# Reading a Binder Residue by Residue: the C2 Domain-Containing Protein of Rotaria magnacalcarata

The target is a C2 domain-containing protein from Rotaria magnacalcarata, and the binder is a small designed protein of 68 residues.

Target sequence: MILTILFFFRKSTHGINIGQVEIEAAYWPSRQQLSLTIVRVNHLQSERLLIAPETYIEIVFQSPFDIYETKRTKVADRSFNPRFDEEFIFQIPETITFSDTTTDLIFLEKSSLHHHPVVLGVLTLSKHTDWFPVRKFWTDVAENPGIKLKDRFLFEGSIYD

Starting binder sequence: MSSESDVVELVKEFLRRRNRRYASFERQEELARGSNNREQQRLLARAKRRMEEQDRRDRRALARALRQ

Predicted structure:
């Protein structure tokens, strides 16, 4: 049990910051596509992480009712500031309005000491989230088709206290 | 099923359940916005408390499952 600390932050109440993910997103209605680029995570920090981890991000594109696609980045080399620079294209079902979609990012550590990954944090890109900056970002992507919008967001850390 | 798959799937299901609850609540809130009915506002407040309690339950269950 040396290994797994699950952190979800909402305005960190634990003094631990998992880092900021830098992303770009563009909605292309003529192609019915979302373009999402995972650029990097900056300032990965945790009391548990004494050495830099190998990390990756799992991406779940969905609605509240159906998962449409799941994709994942390559595993980044050990770094407290991993860089991914990977673009993902998601197909939006014809029956769904883009603004109703949700994209979950799951930030994971690949552990050589365990048979399973460690969840470092999560981020929900949605108009339904209770975090205004993220809600605004997803709404802006929907309302500005054909424009790549960039932003940086803290992952949610611990949700237990 | 591998332990790698198990961890990620547990988190995905937790997030999926949360996303569904928030979407459902927003729809109720939208419908209530067209009304200044005190009864509808009371029902909305109750629904919000239920949503928050279920979120707490799900977080505890996820924590327990991940400690295995």
């Amino acid at each position: 049990m040396i290994l797994t600390i699950l952190f979800f932050f909402r305005k960190s109440t634990h003094g631990i910051n998992i880092g900021q993910v830098e992303i770009e997103a563009a909605y292309w209605p003529s192609r019915q596509q979302l373009s999402l680029t995972i650029v990097r995570v900056n300032h990965l920090q945790s009391e548990r992480l004494l050495i830099a981890p190998e990390t990756y991000i799992e991406i779940v594109f969905q609605s509240p009712f159906d998962i449409y696609e799941t994709k994942r980045t390559k595993v980044a080399d050990r770094s407290f500031n991993p860089r991914f620079d990977e673009e993902f294209i998601f197909q939006i079902p014809e029956t769904i309005t883009f603004s109703d979609t949700t994209t979950d990012l799951i930030f994971l550590e690949k552990s050589s000491l365990h048979h399973h990954p460690v969840v470092l944090g999560v981020l929900t890109l949605s108009k339904h989230t209770d975090w205004f900056p993220v809600r605004k970002f997803w709404t802006d992507v929907a309302e500005n088709p054909g424009i790549k919008l960039k932003d940086r967001f803290l992952f949610e850390g611990s949700i237990y206290d | 099923m591998s332990s790698e798959s198990d961890v990620v799937e547990l988190v995905k299901e937790f997030l999926r359940r949360r996303n569904r609850r928030y979407a459902s609540f927003e729809r109720q809130e939208e419908l209530a916005r067209g009304s200044n009915n005190r009864e509808q506002q009371r029902l909305l407040a109750r629904a919000k408390r239920r949503m928050e309690e279920q979120d707490r339950r799900d977080r505890r269950a996820l924590a327990r499952a991940l400690r295995q």

Every structure and every effect described here is computed; none has been tested in an experiment.

## 1. Design 1: Ala63→Leu and Leu66→Lys

Problem: The starting binder is the current lead. Two edits fall on its helix 2: Ala63→Leu and Leu66→Lys. True or false: relative to the current lead, the pair would favor binding to the target.

Solution: False; the pair is predicted to disfavor binding, by a large margin. In the lead, the binder's Leu66 packs against the target's Leu6, while Ala63 has no steady contact. After the edits, Leu63 rests on the target's Ile159, and Lys66 packs on Tyr160 and hydrogen-bonds to the backbone of Tyr160 and Asp161. Yet the whole pose shifts, and Val7, Lys12 and Ala23 on helix 1 each lose a contact. The likely lesson is that new contacts on helix 2 do not repay losses on helix 1. The two edits cannot be judged separately, and the lead stays as it is.

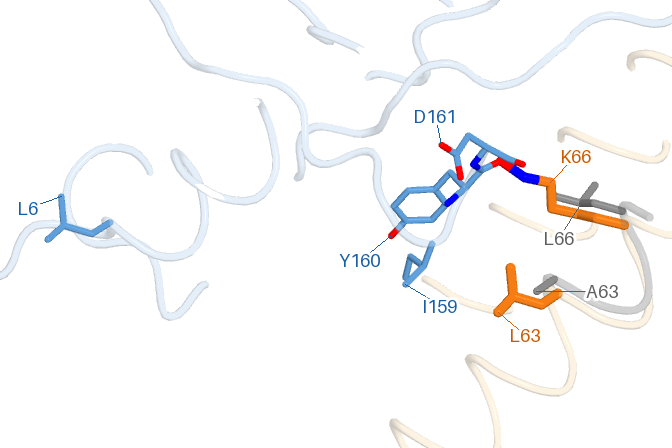
Ala63→Leu and Leu66→Lys, with the old side chains in gray, the new ones in orange and the target's Leu6, Ile159, Tyr160 and Asp161 in blue. These views use one predicted model apiece and draw its polar contacts as dashes; the text follows the consensus of the predictions, so the two can differ.

## 2. Design 2: Arg18→Lys and Leu66→His

Problem: Arg18→Lys, on helix 1, swaps one positively charged side chain for another. Leu66→His, on helix 2, trades a greasy side chain for a polar aromatic one. In the computational model, do these edits tighten or loosen the complex?

Solution: They are predicted to loosen it. Arg18 in the lead hydrogen-bonds to the target's Thr124 and forms a salt bridge with Glu156; Lys18 only grazes Glu156. His66 leaves Leu6 but packs on Tyr160 and hydrogen-bonds to it, and Leu62 and Val11 also pick up contacts. Losing the arginine's polar contacts may outweigh those gains, though the paired edits leave this open. The lead is unchanged.

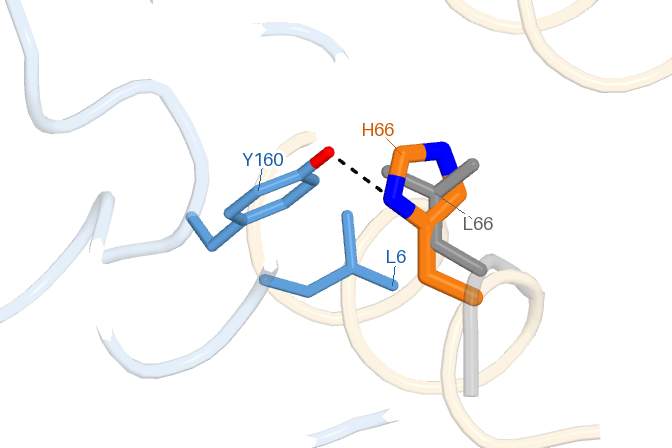
Leu66→His, shown with the target's Leu6 and Tyr160.

## 3. Design 3: Asn19→Arg

Problem: Asn19, on helix 1, is small, polar and uncharged. The edit Asn19→Arg makes it long and positive. Is the predicted effect on affinity positive, negative or null?

Solution: Negative, according to the model. Asn19 hydrogen-bonds to the target's Asp104. Arg19 forms a salt bridge with that same aspartate and also packs on Gln62 and Thr102, so the local contacts look richer. Elsewhere, however, Leu15 no longer packs on Ile106, and Ala23 no longer packs on His128. One reading is that the larger side chain fits only at its neighbors' expense. The asparagine stays in the lead.

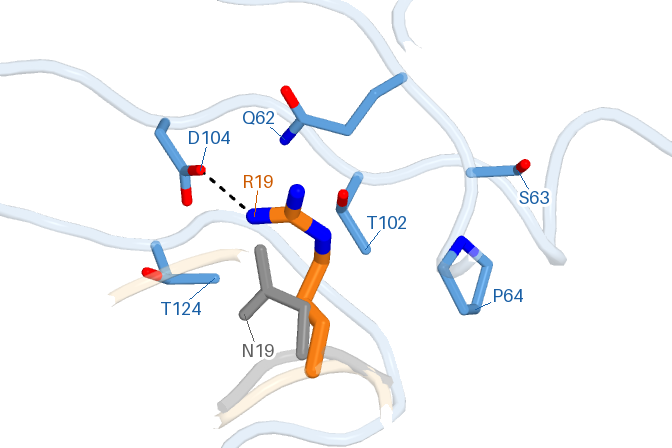
Asn19→Arg, shown with the target's Gln62, Ser63, Pro64, Thr102, Asp104 and Thr124.

## 4. Design 4: Leu15→Tyr

Problem: Leu15 sits in the middle of helix 1. The edit Leu15→Tyr gives it a bulkier, aromatic side chain with a polar hydroxyl. Does this improve binding, or is it a liability?

Solution: It's a liability, and a large one by prediction. In the lead, Leu15 packs on the target's Asp104, Ile106 and Val122. With tyrosine, the model finds no placement it can trust, so the new contacts cannot be read. Leucine is compact and nonpolar, which suits the two greasy partners; tyrosine is probably too big or too polar for the same spot. The lead keeps its leucine.

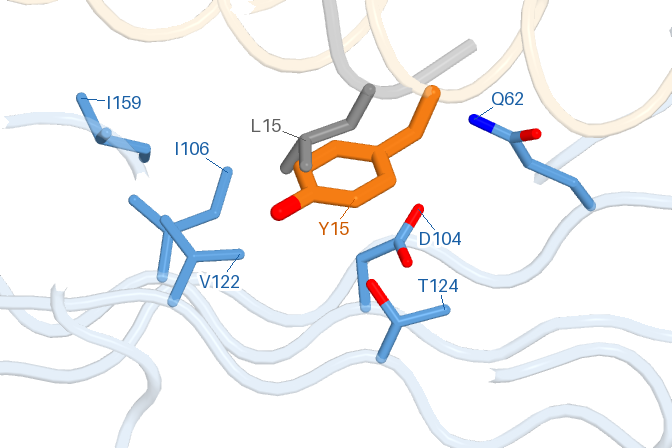
Leu15→Tyr, shown with the target's Gln62, Asp104, Ile106, Val122, Thr124 and Ile159.

## 5. Design 5: Ala63→Phe

Problem: Position 63 on helix 2 comes up again, this time alone. The edit Ala63→Phe replaces a very small side chain with a large aromatic one. True or false: relative to the current lead, it would favor binding.

Solution: False; it is expected to disfavor binding. Neither the alanine nor the phenylalanine makes a steady contact with the target, so the contacts don't explain the drop. They do show that adding a large greasy side chain here does not automatically create a greasy contact. Alanine stays.

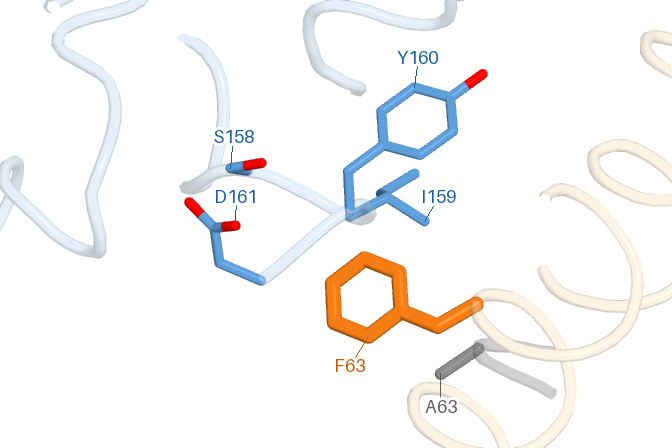
Ala63→Phe, shown with the target's Ser158, Ile159, Tyr160 and Asp161.

## 6. Design 6: Arg18→Glu

Problem: Arg18 on helix 1 now changes on its own. The edit Arg18→Glu reverses its charge. In the computational model, does this tighten or loosen the complex with the target?

Solution: It loosens the modelled complex severely. The lead's Arg18 hydrogen-bonds to Thr124 and forms a salt bridge with the target's Glu156. A glutamate cannot form that salt bridge, since it carries the same negative charge as Glu156, and repulsion is a likely part of the problem. The model settles on no reliable pose for the edited binder. Arg18 remains in the lead.

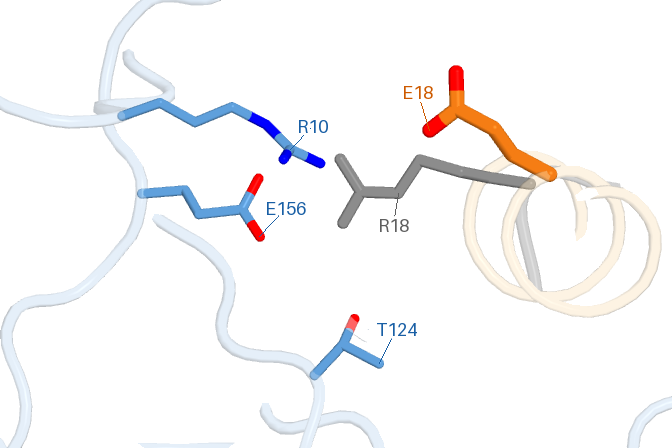
Arg18→Glu, with the variant laid onto the earlier design's pose beside the target's Arg10, Thr124 and Glu156.

## 7. Design 7: Phe14→Val and Arg20→Trp

Problem: Both edits lie on helix 1. Phe14→Val shrinks a greasy side chain, and Arg20→Trp exchanges a charged one for a large aromatic. Is their joint effect on affinity positive, negative or null?

Solution: Negative, and the predicted loss is large. In the lead, Phe14 has no steady contact with the target, while Arg20 packs on Pro64. Once both are changed, the binder has no dependable modelled position, so there are no new contacts to compare. The contacts therefore give no clear reason, and nothing shows which edit does the harm. Neither is carried forward.

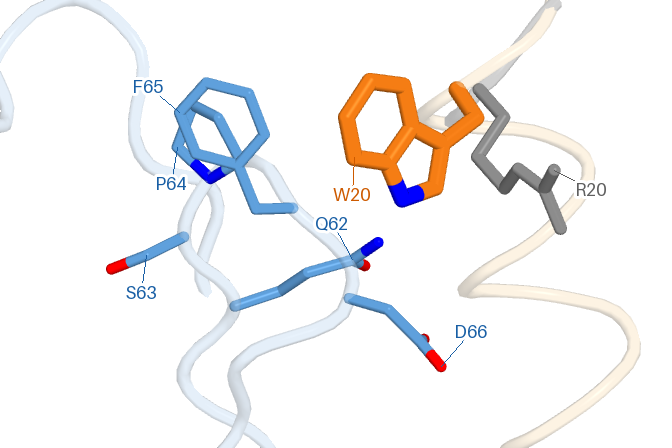
Arg20→Trp, shown with the target's Gln62, Ser63, Pro64, Phe65 and Asp66.

## 8. Design 8: Glu4→Trp and Leu62→Met

Problem: Glu4→Trp, near the start of helix 1, removes a negative charge and adds a bulky aromatic. Leu62→Met, on helix 2, swaps one greasy side chain for a more flexible one. Do the edits improve binding, or are they a liability?

Solution: Together they're a liability, with a large predicted loss. Glu4 forms a salt bridge with the target's Arg72 and packs on Pro117; Leu62 packs on Leu6 and Phe8. The edited binder gets no pose the model can stand behind. Tryptophan has no charge to offer Arg72, which is a plausible cause, but the methionine could contribute too. The lead holds.

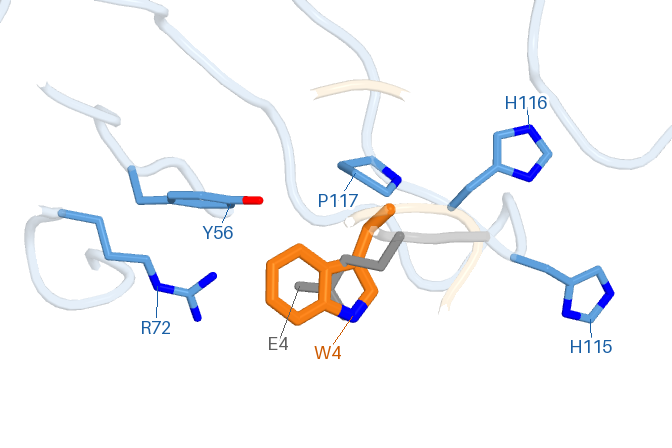
Glu4→Trp, shown with the target's Tyr56, Arg72, His115, His116 and Pro117.

## 9. Design 9: Met51→Arg

Problem: Met51 is on helix 2. The edit Met51→Arg replaces a greasy side chain with a long, positively charged one. True or false: relative to the current lead, it would favor binding to the target.

Solution: True, as far as the model can tell. Met51 has no steady contact with the target, whereas Arg51 forms a salt bridge with Asp130. Opposite charges meet, and no existing contact at this position is given up, which probably accounts for the gain. This design becomes the current lead, so Arg51 is carried forward.

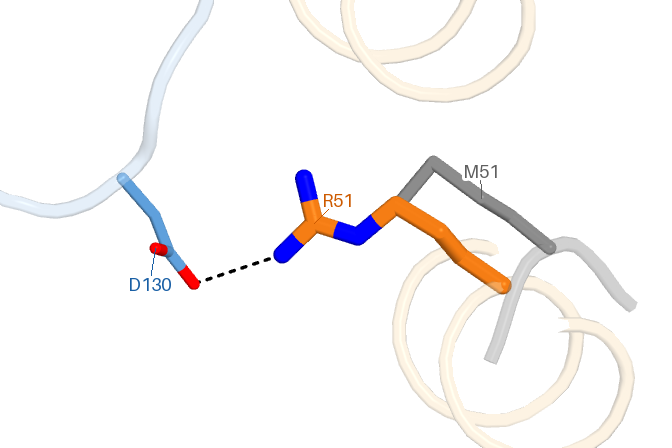
Met51→Arg, shown with the target's Asp130.

## 10. Design 10: Arg16→Tyr and Ala23→Ile

Problem: Two helix 1 residues change. Arg16→Tyr exchanges a charge for an aromatic ring, and Ala23→Ile enlarges a small greasy side chain. In the computational model, do they tighten or loosen the complex?

Solution: They loosen it, the model predicts. Arg16 only brushes the target's Ile67 in the current lead, and Tyr16 does little more with Gln62 and Pro64. Ala23 packs on Pro64 and His128, but the larger Ile23 keeps only His128. Arg59 gains packing on Ile159, evidently not enough to compensate. More bulk does not mean more contact here, though the two edits can't be told apart. The lead is unchanged.

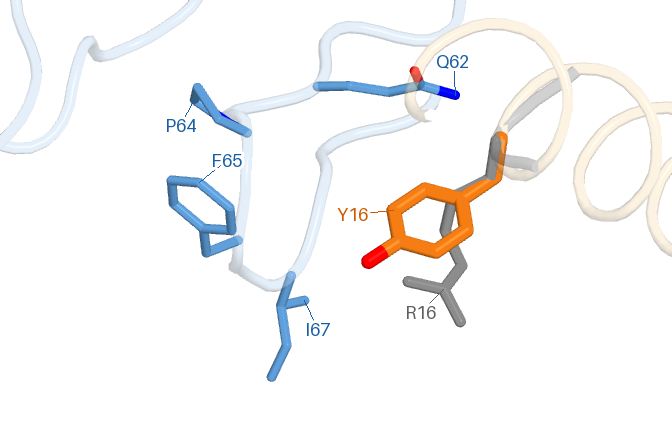
Arg16→Tyr, shown with the target's Gln62, Pro64, Phe65 and Ile67.

## 11. Design 11: Lys12→Leu

Problem: Lys12 sits on helix 1. The edit Lys12→Leu removes its positive charge and leaves a purely greasy side chain. Is the effect on affinity positive, negative or null?

Solution: Null; predicted affinity is about the same. Lys12 packs on the target's Val60 and hydrogen-bonds to Thr70. Leu12 keeps Val60 and adds packing on Ile67 and Asp104. Arg16 gains hydrogen bonds to Gln62 and the backbone of Ser63, but Arg18 and Asn19 lose theirs to Thr124 and Asp104. Greasy gains and polar losses seem to offset each other. The lead keeps its lysine.

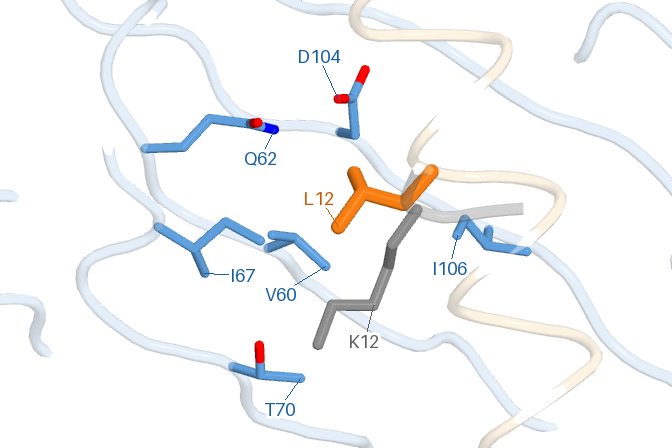
Lys12→Leu, shown with the target's Val60, Gln62, Ile67, Thr70, Asp104 and Ile106.

## 12. Design 12: Ser2→Leu and Val8→Leu

Problem: Ser2→Leu puts a greasy side chain in the loop before helix 1. Val8→Leu slightly lengthens one already on the helix. Do these edits improve binding, or are they a liability?

Solution: They improve predicted binding. Ser2 has no steady contact, while Leu2 packs on the target's His116. Leu8 keeps Val8's packing on Glu58 and Leu108 and adds Ile106. Nearby, Lys12 trades its hydrogen bond to Thr70 for a salt bridge with Glu58. Extra nonpolar contact is a reasonable explanation, but the credit belongs to the pair. Both leucines join Arg51 in the new current lead.

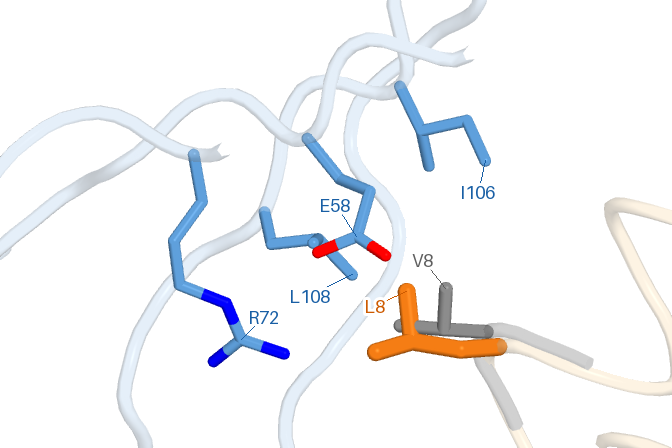
Val8→Leu, shown with the target's Glu58, Arg72, Ile106 and Leu108.

## 13. Design 13: Leu2→Phe and Glu4→Lys

Problem: Leu2→Phe makes the new loop residue aromatic, and Glu4→Lys reverses a charge at the start of helix 1. True or false: relative to the current lead, the pair would favor binding.

Solution: False; the pair is predicted to disfavor binding strongly. Leu2 packs on His116, but Phe2 merely skims it. Glu4 hydrogen-bonds to the target's Tyr56, pairs with Arg72 and packs on Pro117; Lys4 loses all of this and just touches His115. Lysine shares Arg72's positive charge, so it can't replace the salt bridge. New packing by Phe14 and Arg16 doesn't rescue the design. Both edits are dropped, their separate shares unknown.

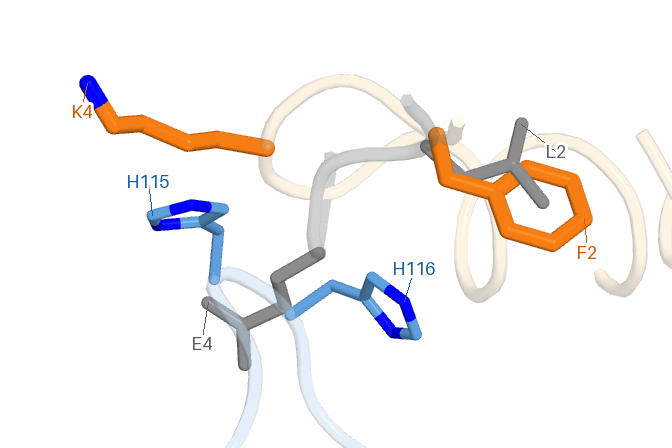
Glu4→Lys and Leu2→Phe, with the old binder laid onto the new pose beside the target's His115 and His116.

## 14. Design 14: Lys12→His

Problem: Lys12 is edited again, now to a shorter aromatic side chain that is still polar: Lys12→His. In the computational model, does this tighten or loosen the complex with the target?

Solution: It loosens the complex, by prediction. Lys12 packs on Glu58 and Val60 and forms a salt bridge with Glu58. His12 keeps the packing on Val60 but has only a hydrogen bond to Glu58. Swapping a full charge pair for a hydrogen bond plausibly weakens the contact. Lys12 stays in the lead.

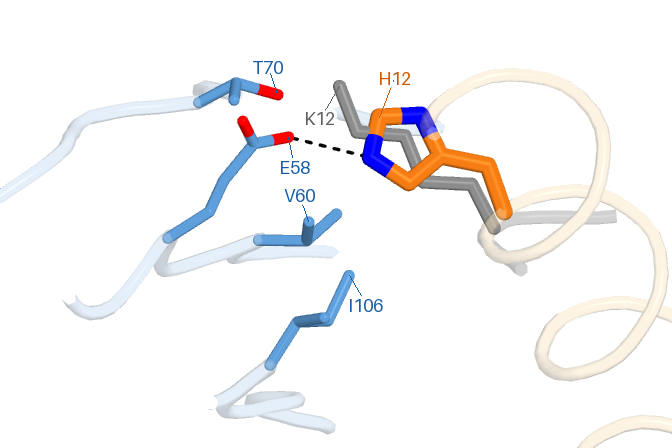
Lys12→His, shown with the target's Glu58, Val60, Thr70 and Ile106.

## 15. Design 15: Glu26→Ser

Problem: Glu26 lies further along helix 1. The edit Glu26→Ser removes a negative charge and shortens the side chain, leaving a small hydroxyl. Is the effect on affinity positive, negative or null?

Solution: Positive, in the model's estimate. Both residues hydrogen-bond to the target's His128 and pack on it, so the direct contact hardly explains the gain. Elsewhere, Asn19 gains a hydrogen bond to Gln62, while Leu66 loses its packing on Tyr160. What can be said is that neither the charge nor the length of glutamate is needed to hold His128. Ser26 enters the current lead.

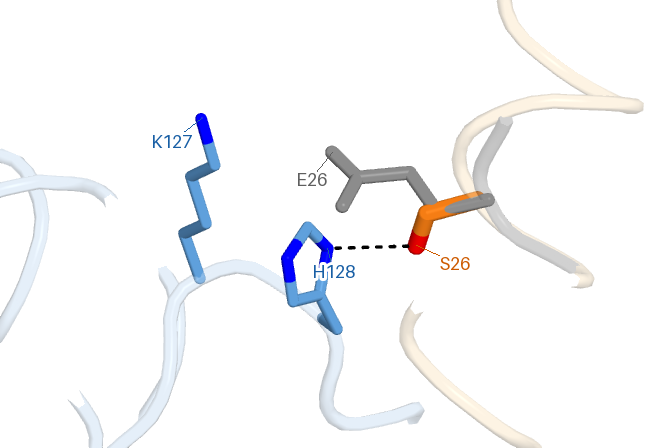
Glu26→Ser, shown with the target's Lys127 and His128.

## 16. Design 16: Met1→Gly and Asn37→Ser

Problem: Both edits are in loops. Met1→Gly strips away a side chain, and Asn37→Ser swaps one small polar residue for another. Do they improve binding, or are they a liability?

Solution: Neither; the pair is predicted to be neutral. Met1 only grazes the target's His115 and Gly1 has no steady contact, while position 37 has none before or after. Leu66 regains Tyr160 as Asn19 loses Gln62. With so little at stake in either loop, a flat result is unsurprising. The lead remains as it was.

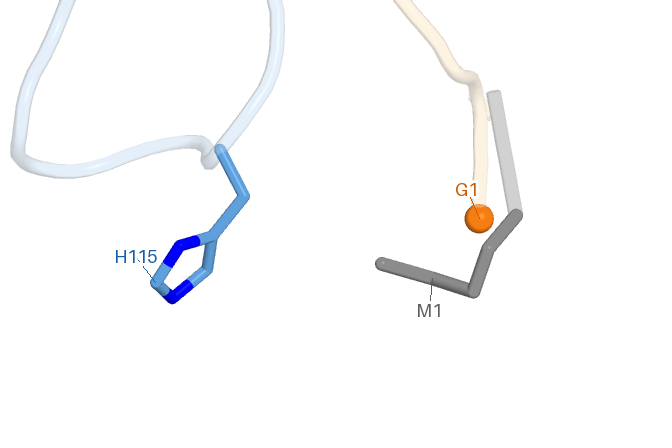
Met1→Gly, shown with the target's His115.

## The best design

The best design overall is number 15, which carries Ser2→Leu, Val8→Leu, Glu26→Ser and Met51→Arg. It is predicted to bind far better than the starting binder.

Final binder sequence: MLSESDVLELVKEFLRRRNRRYASFSRQEELARGSNNREQQRLLARAKRRREEQDRRDRRALARALRQ

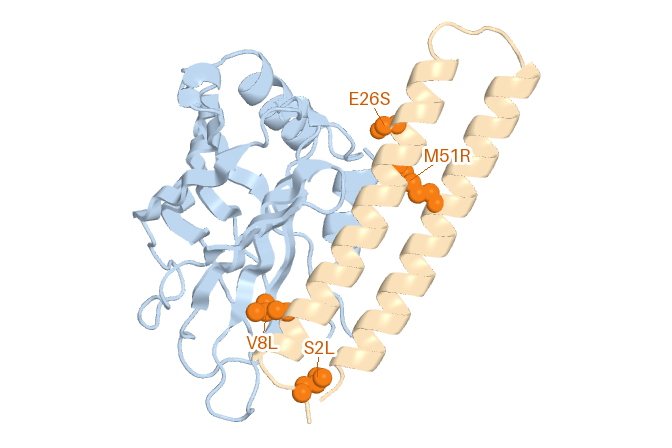
The whole final complex, with the target in pale blue, the binder in pale orange and the side chains that differ from the start as orange spheres.

## What this target wants from a binder

The predictions favor a binder whose helix 1 carries most of the interface. Its greasy positions, Leu8, Val11 and Leu15, face the target's Leu108, Ile106 and Val122. Position 15 wants a compact nonpolar side chain, and tyrosine there is predicted to be very costly.

Around that strip, charges should be matched. Arg18 suits Glu156, and reversing its charge is strongly disfavored. Glu4 suits Arg72, although both edits tried there came with a partner. At position 12, lysine pairs with Glu58; leucine is predicted to do equally well, histidine less so. Asn19 is better left small than made into arginine.

On helix 2, an arginine at position 51 reaches Asp130, and position 63 is best kept as alanine, since phenylalanine alone is disfavored. At the edges, Leu2 against His116 and Ser26 against His128 belong to the best design, though Leu2 was only tested alongside other edits.

What to avoid is like charge facing like charge, and bulk added where a small side chain already fits. A new contact is worth having mainly when the old ones survive it.